# Reading a Nanobody Interface Around a Target Arginine

The residue to watch on this target is an arginine near the end of a helix. It is long and positively charged, so it can pair with an acid, accept a hydrogen-bonding partner, or lie against a flat aromatic ring. Around it are greasy side chains from neighbouring helices and a loop. The target is a DUF1018 domain-containing protein from Eubacteriales, and the binder is a nanobody, a single antibody domain that makes contact mostly through three loops, CDR1 to CDR3.

No experiment stands behind any of this: the structures and the binding effects are all computed.

Target sequence: MMITNGQISKIYILVKETGLNNDILHDLIKAMFNKTSLKKLSFIEAGKLIERLGGKNSQENYIKNLEKQLGWVENPERLKGFIKSMFKKDSLKKLTKKEKSKLIEALKNMKGRKQDV

Starting nanobody sequence: QVKLEESGGGLVQAGGSLRLSCAASERIKNIGFMAWFRQAPGAEREFVAVIYVSDGETYYADSVKGRFTISRDNAKVTVYLQMNNLKREDTAVYFCAVLGKDPNDPGGGLRLYWGQGTQVTVSS

Predicted complex (target, then binder):
Amino acid sequence: MMITNGQISKIYILVKETGLNNDILHDLIKAMFNKTSLKKLSFIEAGKLIERLGGKNSQENYIKNLEKQLGWVENPERLKGFIKSMFKKDSLKKLTKKEKSKLIEALKNMKGRKQDV
Amino acid sequence: QVKLEESGGGLVQAGGSLRLSCAASERIKNIGFMAWFRQAPGAEREFVAVIYVSDGETYYADSVKGRFTISRDNAKVTVYLQMNNLKREDTAVYFCAVLGKDPNDPGGGLRLYWGQGTQVTVSS
């Protein structure tokens, strides 16, 4: 699952708005992901980059994407139960930024156990 | 308006250490990241290190991993670069950069601020 045209457009808008240039953008991509071009990023990697450049809603979209990869879309109670177990809260929207980061790492670890070599 | 000022540069022998500091003249809000870049004579500017404020994650250029450490002061807009085991190839002007919100533009997004640079020279 690769970077989308929408994500590419958003990243270039953020680069312009922030005053970064293409050289800095490529430096950050290399540092964060060990990749040489924007077009080689995954959907998840691009979402993380957008968030770190000040884009909105990247943590929640990232979590929703991880739900899809885990096969949880047809059972939304799995994510709610996981959130309540980890944080004693009843919705994704009630989580702080730090709590969403912890959730992301937990979901990534679960995905890695099922699919990574 | 907002100015970043580096300090701590100078001349040092190979194998030595320096600590760079960078401070903002005004409070930058909602900081996304703080970073160091460097530019050697006749070379392109290159990335050195970044710290992301939201989760404290750090990333380093391969050439400095294990020798340099980026850190920040939680109480003020100050970023540090501890440089150990310095080599001749570390000779460069070092620039700090901060991505954050202009306190005077409440409707704007994040902006990248740069320091003027500080010289680090490593003699053999």
């Amino acid at each position: 699952m690769m970077i989308t045209n929408g994500q590419i457009s958003k990243i270039y808008i953020l680069v312009k708005e922030t005053g970064l240039n293409n050289d800095i953008l490529h430096d950050l991509i290399k540092a964060m992901f060990n990749k040489t071009s924007l077009k080689k990023l995954s959907f998840i990697e691009a979402g993380k980059l957008i968030e770190r450049l000040g884009g909105k809603n990247s943590q929640e979209n990232y979590i929703k994407n991880l739900e899809k990869q885990l096969g949880w879309v047809e059972n939304p109670e799995r994510l709610k139960g996981f959130i309540k177990s980890m944080f004693k809260k009843d919705s994704l929207k009630k989580l702080t930024k730090k709590e969403k980061s912890k959730l992301i790492e937990a979901l990534k670890n679960m995905k890695g156990r099922k699919q990574d070599v | 308006q907002v100015k970043l000022e580096e300090s701590g540069g100078g001349l040092v022998q190979a194998g030595g250490s320096l600590r760079l500091s960078c401070a903002a003249s005004e409070r930058i809000k909602n900081i996304g990241f703080m970073a160091w870049f460097r530019q050697a004579p006749g070379a392109e500017r290159e990335f050195v290190a970044v710290i992301y404020v939201s989760d404290g994650e750090t990333y380093y250029a391969d050439s400095v991993k294990g020798r340099f450490t980026i850190s920040r002061d939680n109480a003020k807009v100050t970023v540090y670069l501890q440089m150990n085991n310095l080599k001749r190839e570390d000779t460069a002007v070092y620039f700090c950069a901060v991505l954050g919100k202009d306190p005077n533009d409440p409707g704007g997004g994040l902006r990248l601020y740069w320091g003027q640079g500080t010289q680090v020279t490593v003699s053999s």

Numbers count along each chain as shown, not by an antibody numbering scheme. The arginine is target Arg52. In the starting model, three CDR2 residues of the binder, Tyr52, Asp55 and Tyr59, meet it, along with Glu57, which also pairs with target Lys48. CDR1 places Phe33 on target Leu28. CDR3 covers target Thr18, Leu20, Leu53 and Gly54 with Leu99, Leu110 and Leu112. This design is the first template. Each mutant is compared with the current template, which changes only when a mutant is predicted to be better.

## Tyr59 to Trp

What Tyr59 to Trp does, basically, is reduce predicted binding, so the template stays. Tyr59, in CDR2, packs on target Ala31 and Met32 and hydrogen-bonds to Arg52. Trp59 keeps the packing but loses the hydrogen bond. That loss is a likely reason for the drop, since the greasy contacts survive.

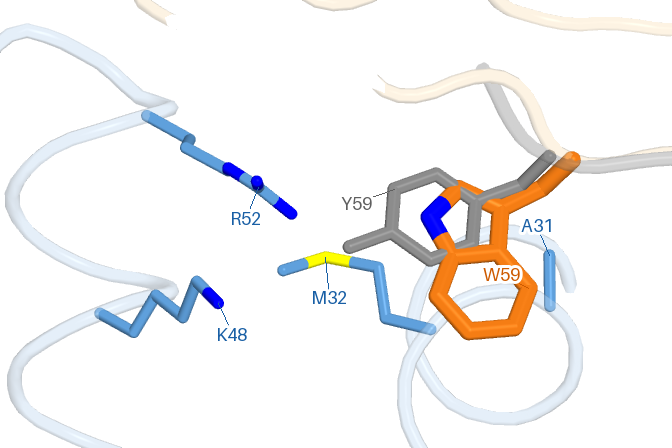
Tyr59 to Trp in close-up, with the old side chain gray, the new one orange, and target residues including Ala31, Met32 and Arg52 blue. Each close-up shows one of several predicted models, with close polar atoms joined by dashes; the text follows the consensus of the predictions, so the two can differ.

## Ser54 to Tyr

Against the target, the Ser54 to Tyr mutant is likely about equal to the template, which is kept. Ser54 sits in CDR2 without a steady target contact, and Tyr54 finds none either. Nearby, binder Glu57 loses its salt bridge with target Lys48. The unchanged prediction suggests that this charge pair contributes little.

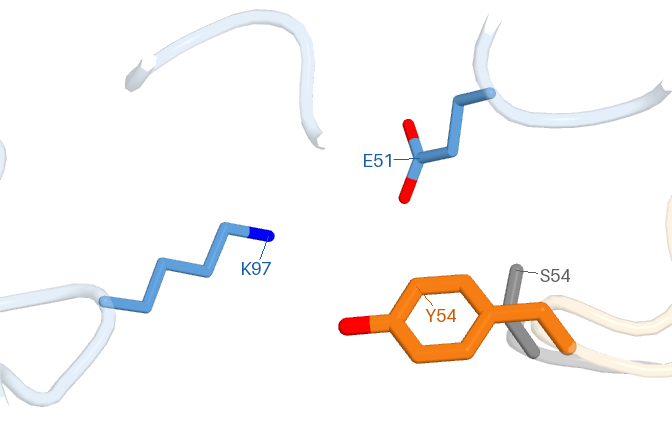
Ser54 to Tyr in close-up, with target Glu51 and Lys97 drawn.

## Tyr59 to Val

Looking at Tyr59 to Val, the predicted call is that it reduces binding, and the template stands. Val59 still packs on target Ala31, but the contact with Met32 and the hydrogen bond to Arg52 are gone. Valine is smaller than tyrosine and has no polar group, which probably accounts for both losses.

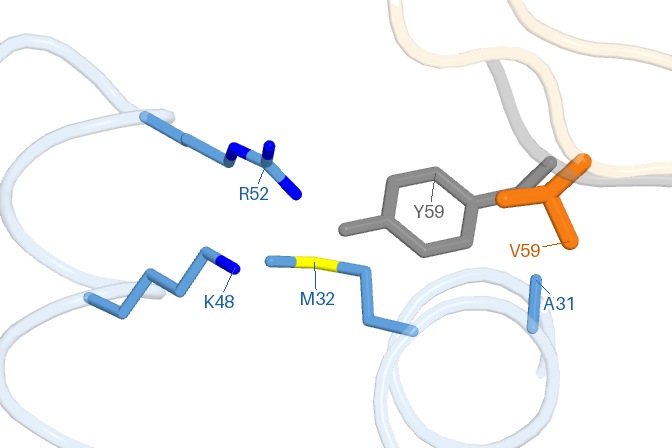
Tyr59 to Val in close-up, beside target Ala31, Met32, Lys48 and Arg52.

## Phe33 to Ile

Provided Phe33 to Ile is present, the binder's hold on the target is predicted to loosen, so the template is unchanged. Phe33, in CDR1, packs on target Leu28. Ile33 makes only slight contact with Leu28, Arg52 and Leu53. Both residues are greasy, so the likely problem is size: isoleucine offers less surface than a phenylalanine ring.

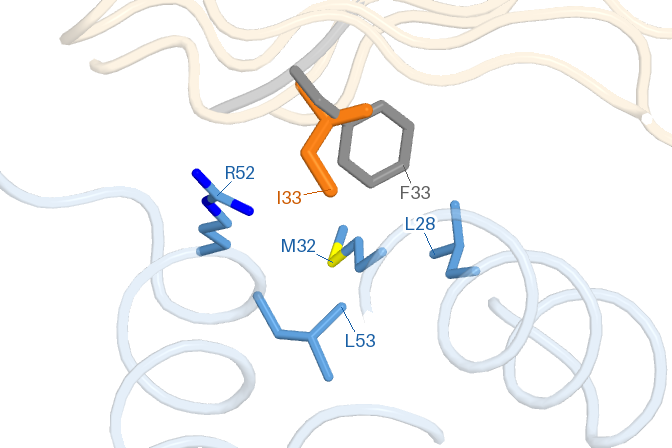
Phe33 to Ile in close-up, the old binder laid onto the new pose, with target Leu28, Met32, Arg52 and Leu53.

## Leu112 to Gln

As for Leu112 to Gln, the binder ends up with far worse predicted binding, and the template remains. Leu112, in CDR3, packs on target Leu20, while its backbone hydrogen-bonds with the backbone of Thr18. For the Gln112 mutant the model gives no placement reliable enough to read contacts from. A polar side chain is probably a poor match for greasy Leu20.

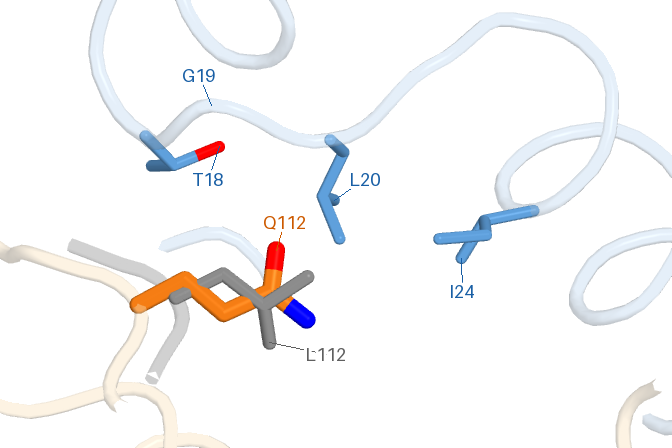
Leu112 to Gln in close-up, with target Thr18, Gly19, Leu20 and Ile24.

## Tyr59 to Asp

Binding-wise, the Tyr59 to Asp mutant is predicted to be severely impaired; the template holds. This replacement puts a small, charged side chain where Tyr59 packs on target Ala31 and Met32. The modelled complex is too uncertain to show new contacts. Aspartate cannot supply the lost greasy surface, a plausible reason for the large drop.

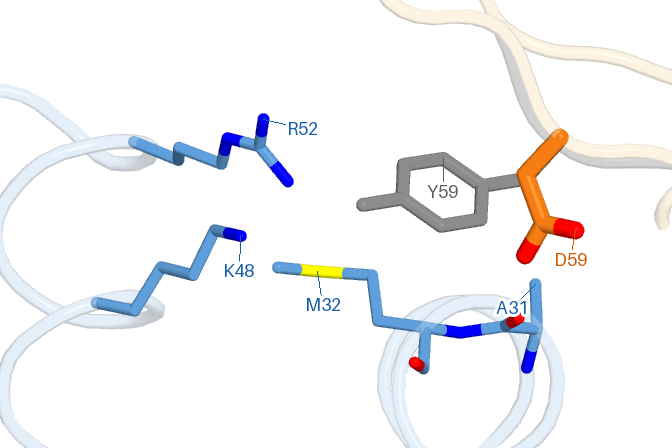
Tyr59 to Asp in close-up, the mutant laid onto the earlier design's pose, near target Ala31, Met32, Lys48 and Arg52.

## Asp55 to Ser

What Asp55 to Ser does, basically, is reduce predicted binding by a large margin, so the template stays. Asp55, in CDR2, forms a salt bridge with target Arg52. Serine is polar but uncharged, so it cannot form that pair. This is the likely cause, although the mutant's own position against the target is not predicted with confidence.

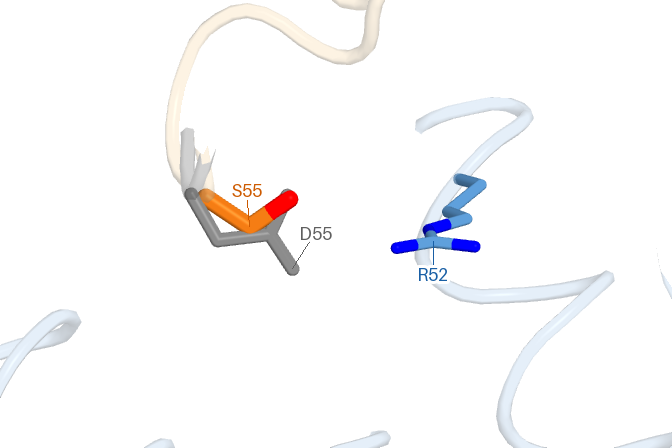
Asp55 to Ser in close-up, the mutant laid onto the earlier design's pose, with target Arg52.

## Glu57 to Gln

Against the target, the Glu57 to Gln mutant is likely about equal to the template, which carries on. Glu57, in CDR2, has salt bridges with target Lys48 and Arg52. Gln57 is neutral and keeps only a light touch on Arg52. Losing two charge pairs at no predicted cost suggests that they add little here, unlike the acid at position 55.

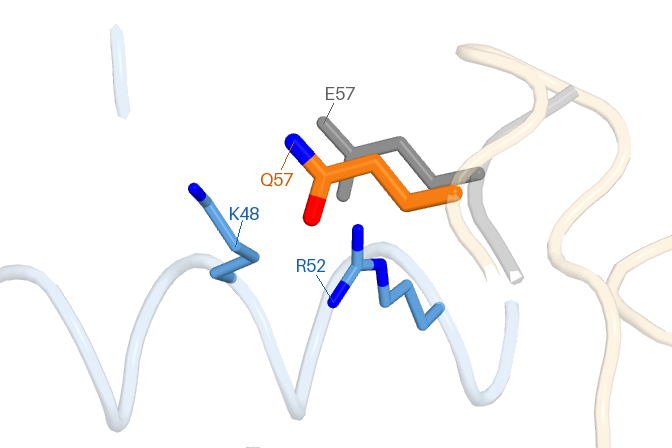
Glu57 to Gln in close-up, facing target Lys48 and Arg52.

## Asp55 to Tyr

Looking at Asp55 to Tyr, the predicted call is a large reduction in binding, and the template is retained. The replacement trades the acid that pairs with target Arg52 for a bulky, neutral ring. No dependable arrangement emerges from the model. As with serine at this position, the missing negative charge is the simplest likely explanation.

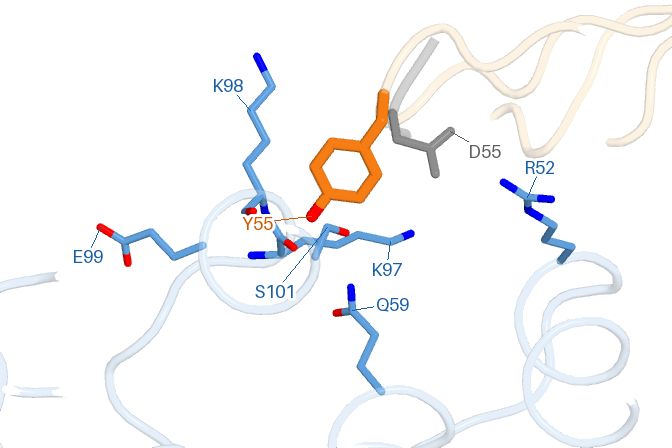
Asp55 to Tyr in close-up, the mutant laid onto the earlier design's pose, with target residues including Arg52, Lys97 and Glu99.

## Gly107 to Tyr

Provided Gly107 to Tyr is present, the binder's hold on the target is predicted to stay about the same, so the template does too. Gly107 lies in CDR3 and has no steady contact with the target. Tyr107 has none either, despite being much larger. A side chain that does not reach the target would be expected to matter little.

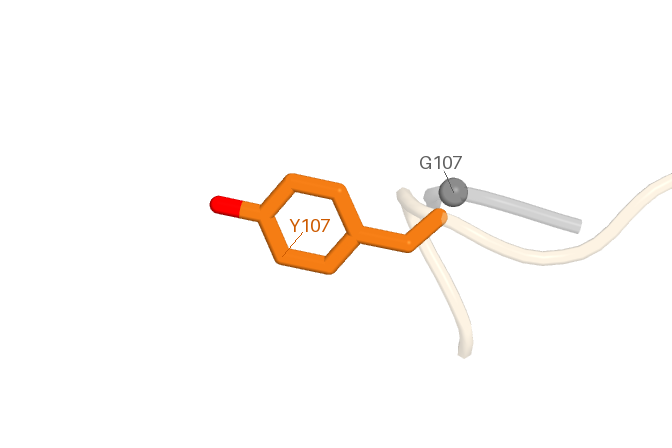
Gly107 to Tyr in close-up, with no target residue close enough to be drawn.

## Tyr52 to Gln

As for Tyr52 to Gln, the binder ends up with much weaker predicted binding, and the template stays put. Tyr52, in CDR2, packs on target Met32 and Arg52. Gln52 is polar and has no ring to lay against them, which probably explains the loss. The mutant's pose is too doubtful for its contacts to be described.

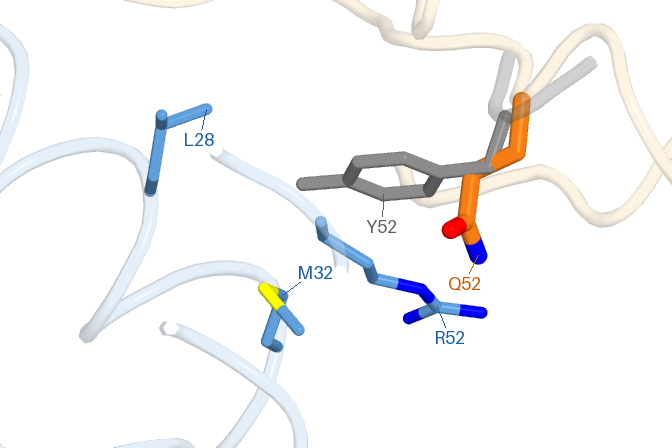
Tyr52 to Gln in close-up, the mutant laid onto the earlier design's pose, with target Leu28, Met32 and Arg52.

## Leu112 to Tyr

Binding-wise, the Leu112 to Tyr mutant is predicted to be impaired, so the template is kept. Tyr112 still packs on target Leu20 and adds Ile24, but the backbone hydrogen bond with Thr18 disappears. Elsewhere, binder Phe33 leaves Leu28, and Tyr59 swaps its hydrogen bond from Arg52 to Lys48. The larger side chain probably disturbs the fit around it.

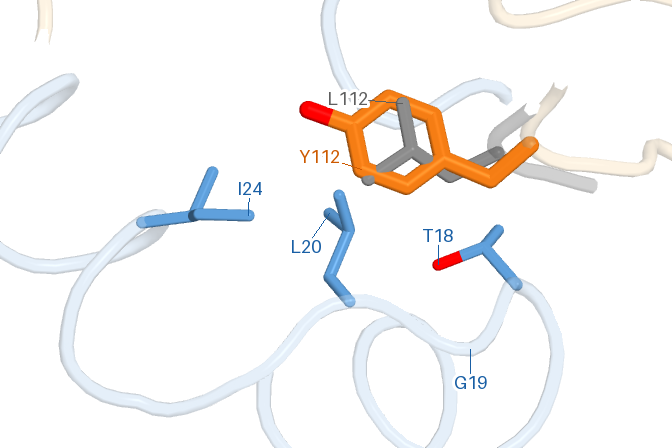
Leu112 to Tyr in close-up, with target Thr18, Gly19, Leu20 and Ile24.

## Tyr52 to Phe

What Tyr52 to Phe does, basically, is boost predicted binding, and this mutant becomes the new template. Phe52 packs on target Met32 and Arg52, just as Tyr52 did. The contacts alone therefore do not explain the gain. One possible reason is that a ring without the polar hydroxyl suits this packed spot better.

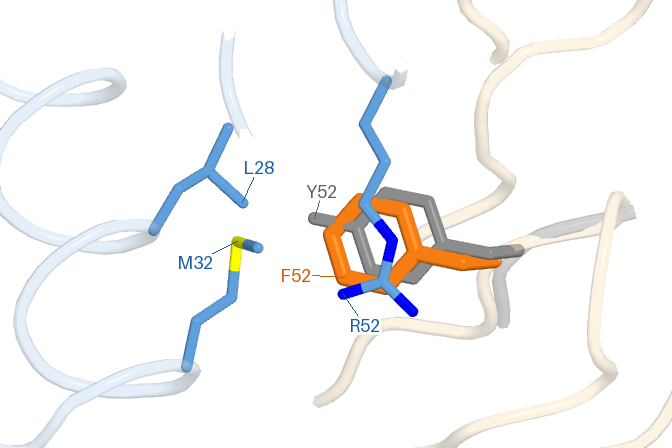
Tyr52 to Phe in close-up, with target Leu28, Met32 and Arg52.

## Phe33 to Leu, Tyr59 to Ala and Leu110 to Thr

Against the target, the mutant combining Phe33 to Leu, Tyr59 to Ala and Leu110 to Thr is likely far worse than the Phe52 template, which remains. Leu33 only grazes target Leu28 and Arg52. Ala59 keeps Ala31 but loses Met32. Thr110, in CDR3, moves from Gly54 to Thr18. The whole pose shifts, and Glu57 loses both salt bridges. All three replacements shrink a side chain, so lost packing is a likely theme, but their separate effects cannot be told apart.

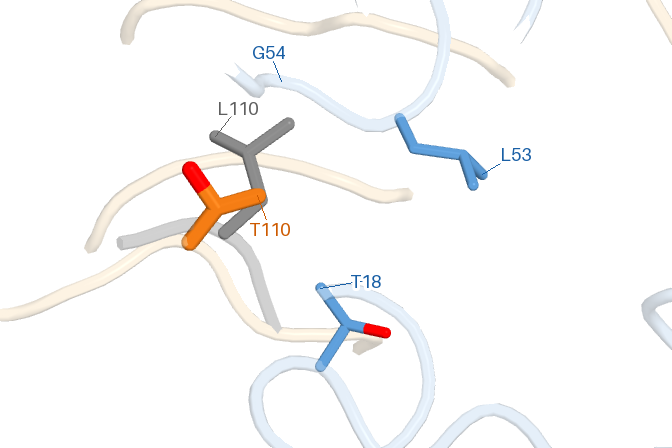
Leu110 to Thr, one of the three replacements, in close-up with target Thr18, Leu53 and Gly54.

## Gly32 to Glu, Gly109 to Arg and Leu112 to Val

Looking at Gly32 to Glu, Gly109 to Arg and Leu112 to Val together, the predicted call is that they enhance binding; all three enter the new template. In CDR1, Gly32 hardly meets target Arg52, whereas Glu32 packs on Gly54. In CDR3, Arg109 makes no steady contact, as was true of Gly109. Val112 keeps the backbone hydrogen bond with Thr18 and the packing on Gly19 and Leu20. Phe33 moves from Leu28 to Leu20, and Ser54 gains a hydrogen bond to Arg52. These new contacts may help, but the gain belongs to the group, not to any one replacement.

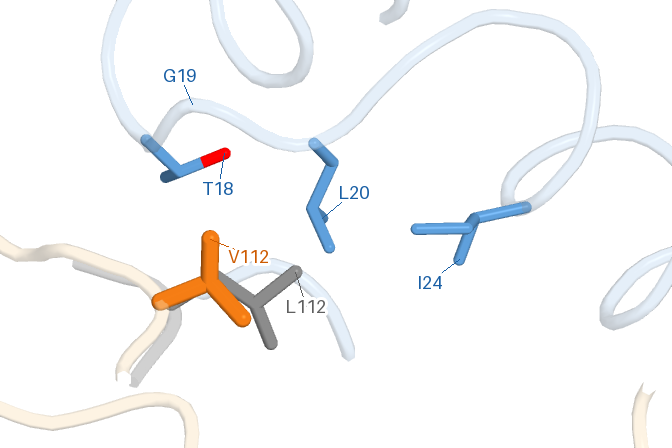
Leu112 to Val, one of the three replacements, in close-up with target Thr18, Gly19, Leu20 and Ile24.

## Asp55 to Glu, Tyr59 to Phe and Val112 to Trp

Provided Asp55 to Glu, Tyr59 to Phe and Val112 to Trp are present together, the binder's hold on the target is predicted to loosen greatly, so the template stays. Glu55 keeps the negative charge and Phe59 keeps a ring, while Trp112 is far bulkier than valine. That bulk is a reasonable suspect, but the model offers no trustworthy pose and the three effects remain tangled.

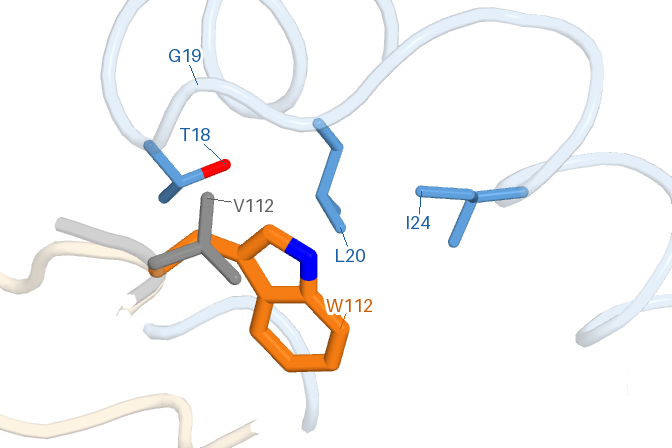
Val112 to Trp, one of the three replacements, in close-up with target Thr18, Gly19, Leu20 and Ile24.

## Phe52 to Pro

As for Phe52 to Pro, the binder ends up with far worse predicted binding, and the template is unchanged. Phe52 packs on target Met32 and Arg52. Proline has no aromatic ring and is much smaller, so it probably cannot replace that surface. Its actual contacts are unknown, because the predicted placement is unreliable.

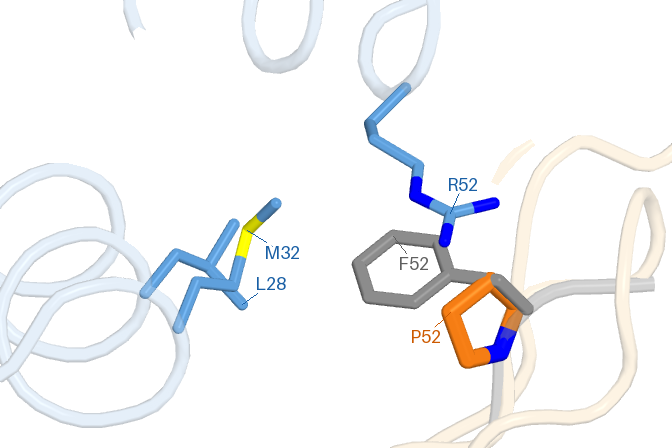
Phe52 to Pro in close-up, the mutant laid onto the earlier design's pose, with target Leu28, Met32 and Arg52.

## The design that comes out ahead

The best design is the last template, which carries Glu32, Phe52, Arg109 and Val112. It is predicted to bind far better than the starting nanobody, and its modelled interface is confident.

Final nanobody sequence: QVKLEESGGGLVQAGGSLRLSCAASERIKNIEFMAWFRQAPGAEREFVAVIFVSDGETYYADSVKGRFTISRDNAKVTVYLQMNNLKREDTAVYFCAVLGKDPNDPGGRLRVYWGQGTQVTVSS

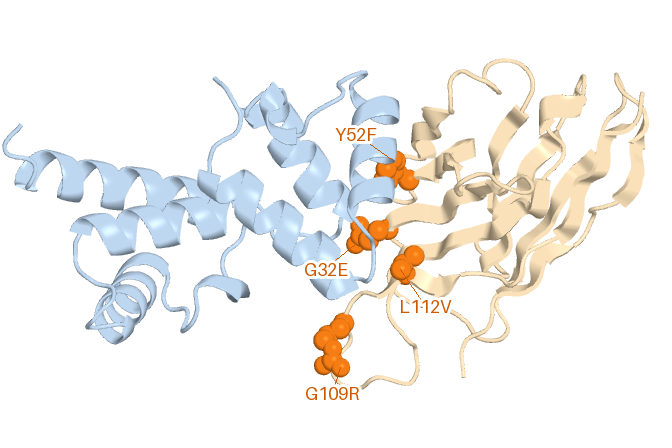
The whole final complex, with the target pale blue, the binder pale orange, and the side chains that differ from the start as orange spheres.

## What this target wants from a binder

The predictions favor a binder built around target Arg52, with an acid and an aromatic ring beside it. At binder position 55, they favor aspartate: both neutral replacements cost a great deal, while glutamate was tried only within a group. At position 52, they favor a greasy ring, with phenylalanine ahead of tyrosine and both glutamine and proline far behind.

Position 59 favors tyrosine, which covers target Ala31 and Met32; tryptophan, valine and aspartate all do worse there. Position 33 favors phenylalanine over isoleucine against the greasy patch around Leu20 and Leu28.

Position 112 appears to want a modest greasy side chain that leaves the backbone pairing with Thr18 intact. Leucine serves well, and valine is part of the better group. Glutamine and tyrosine are poor choices, and tryptophan is suspect.

Not every charge pair matters equally: glutamine at position 57 is predicted to do about as well as glutamate. Glu32 and Arg109 arrive with Val112, so their individual value is still open. Above all, the predictions advise against putting polar or undersized side chains where the binder packs on the target's greasy surface, and against removing the acid that faces Arg52.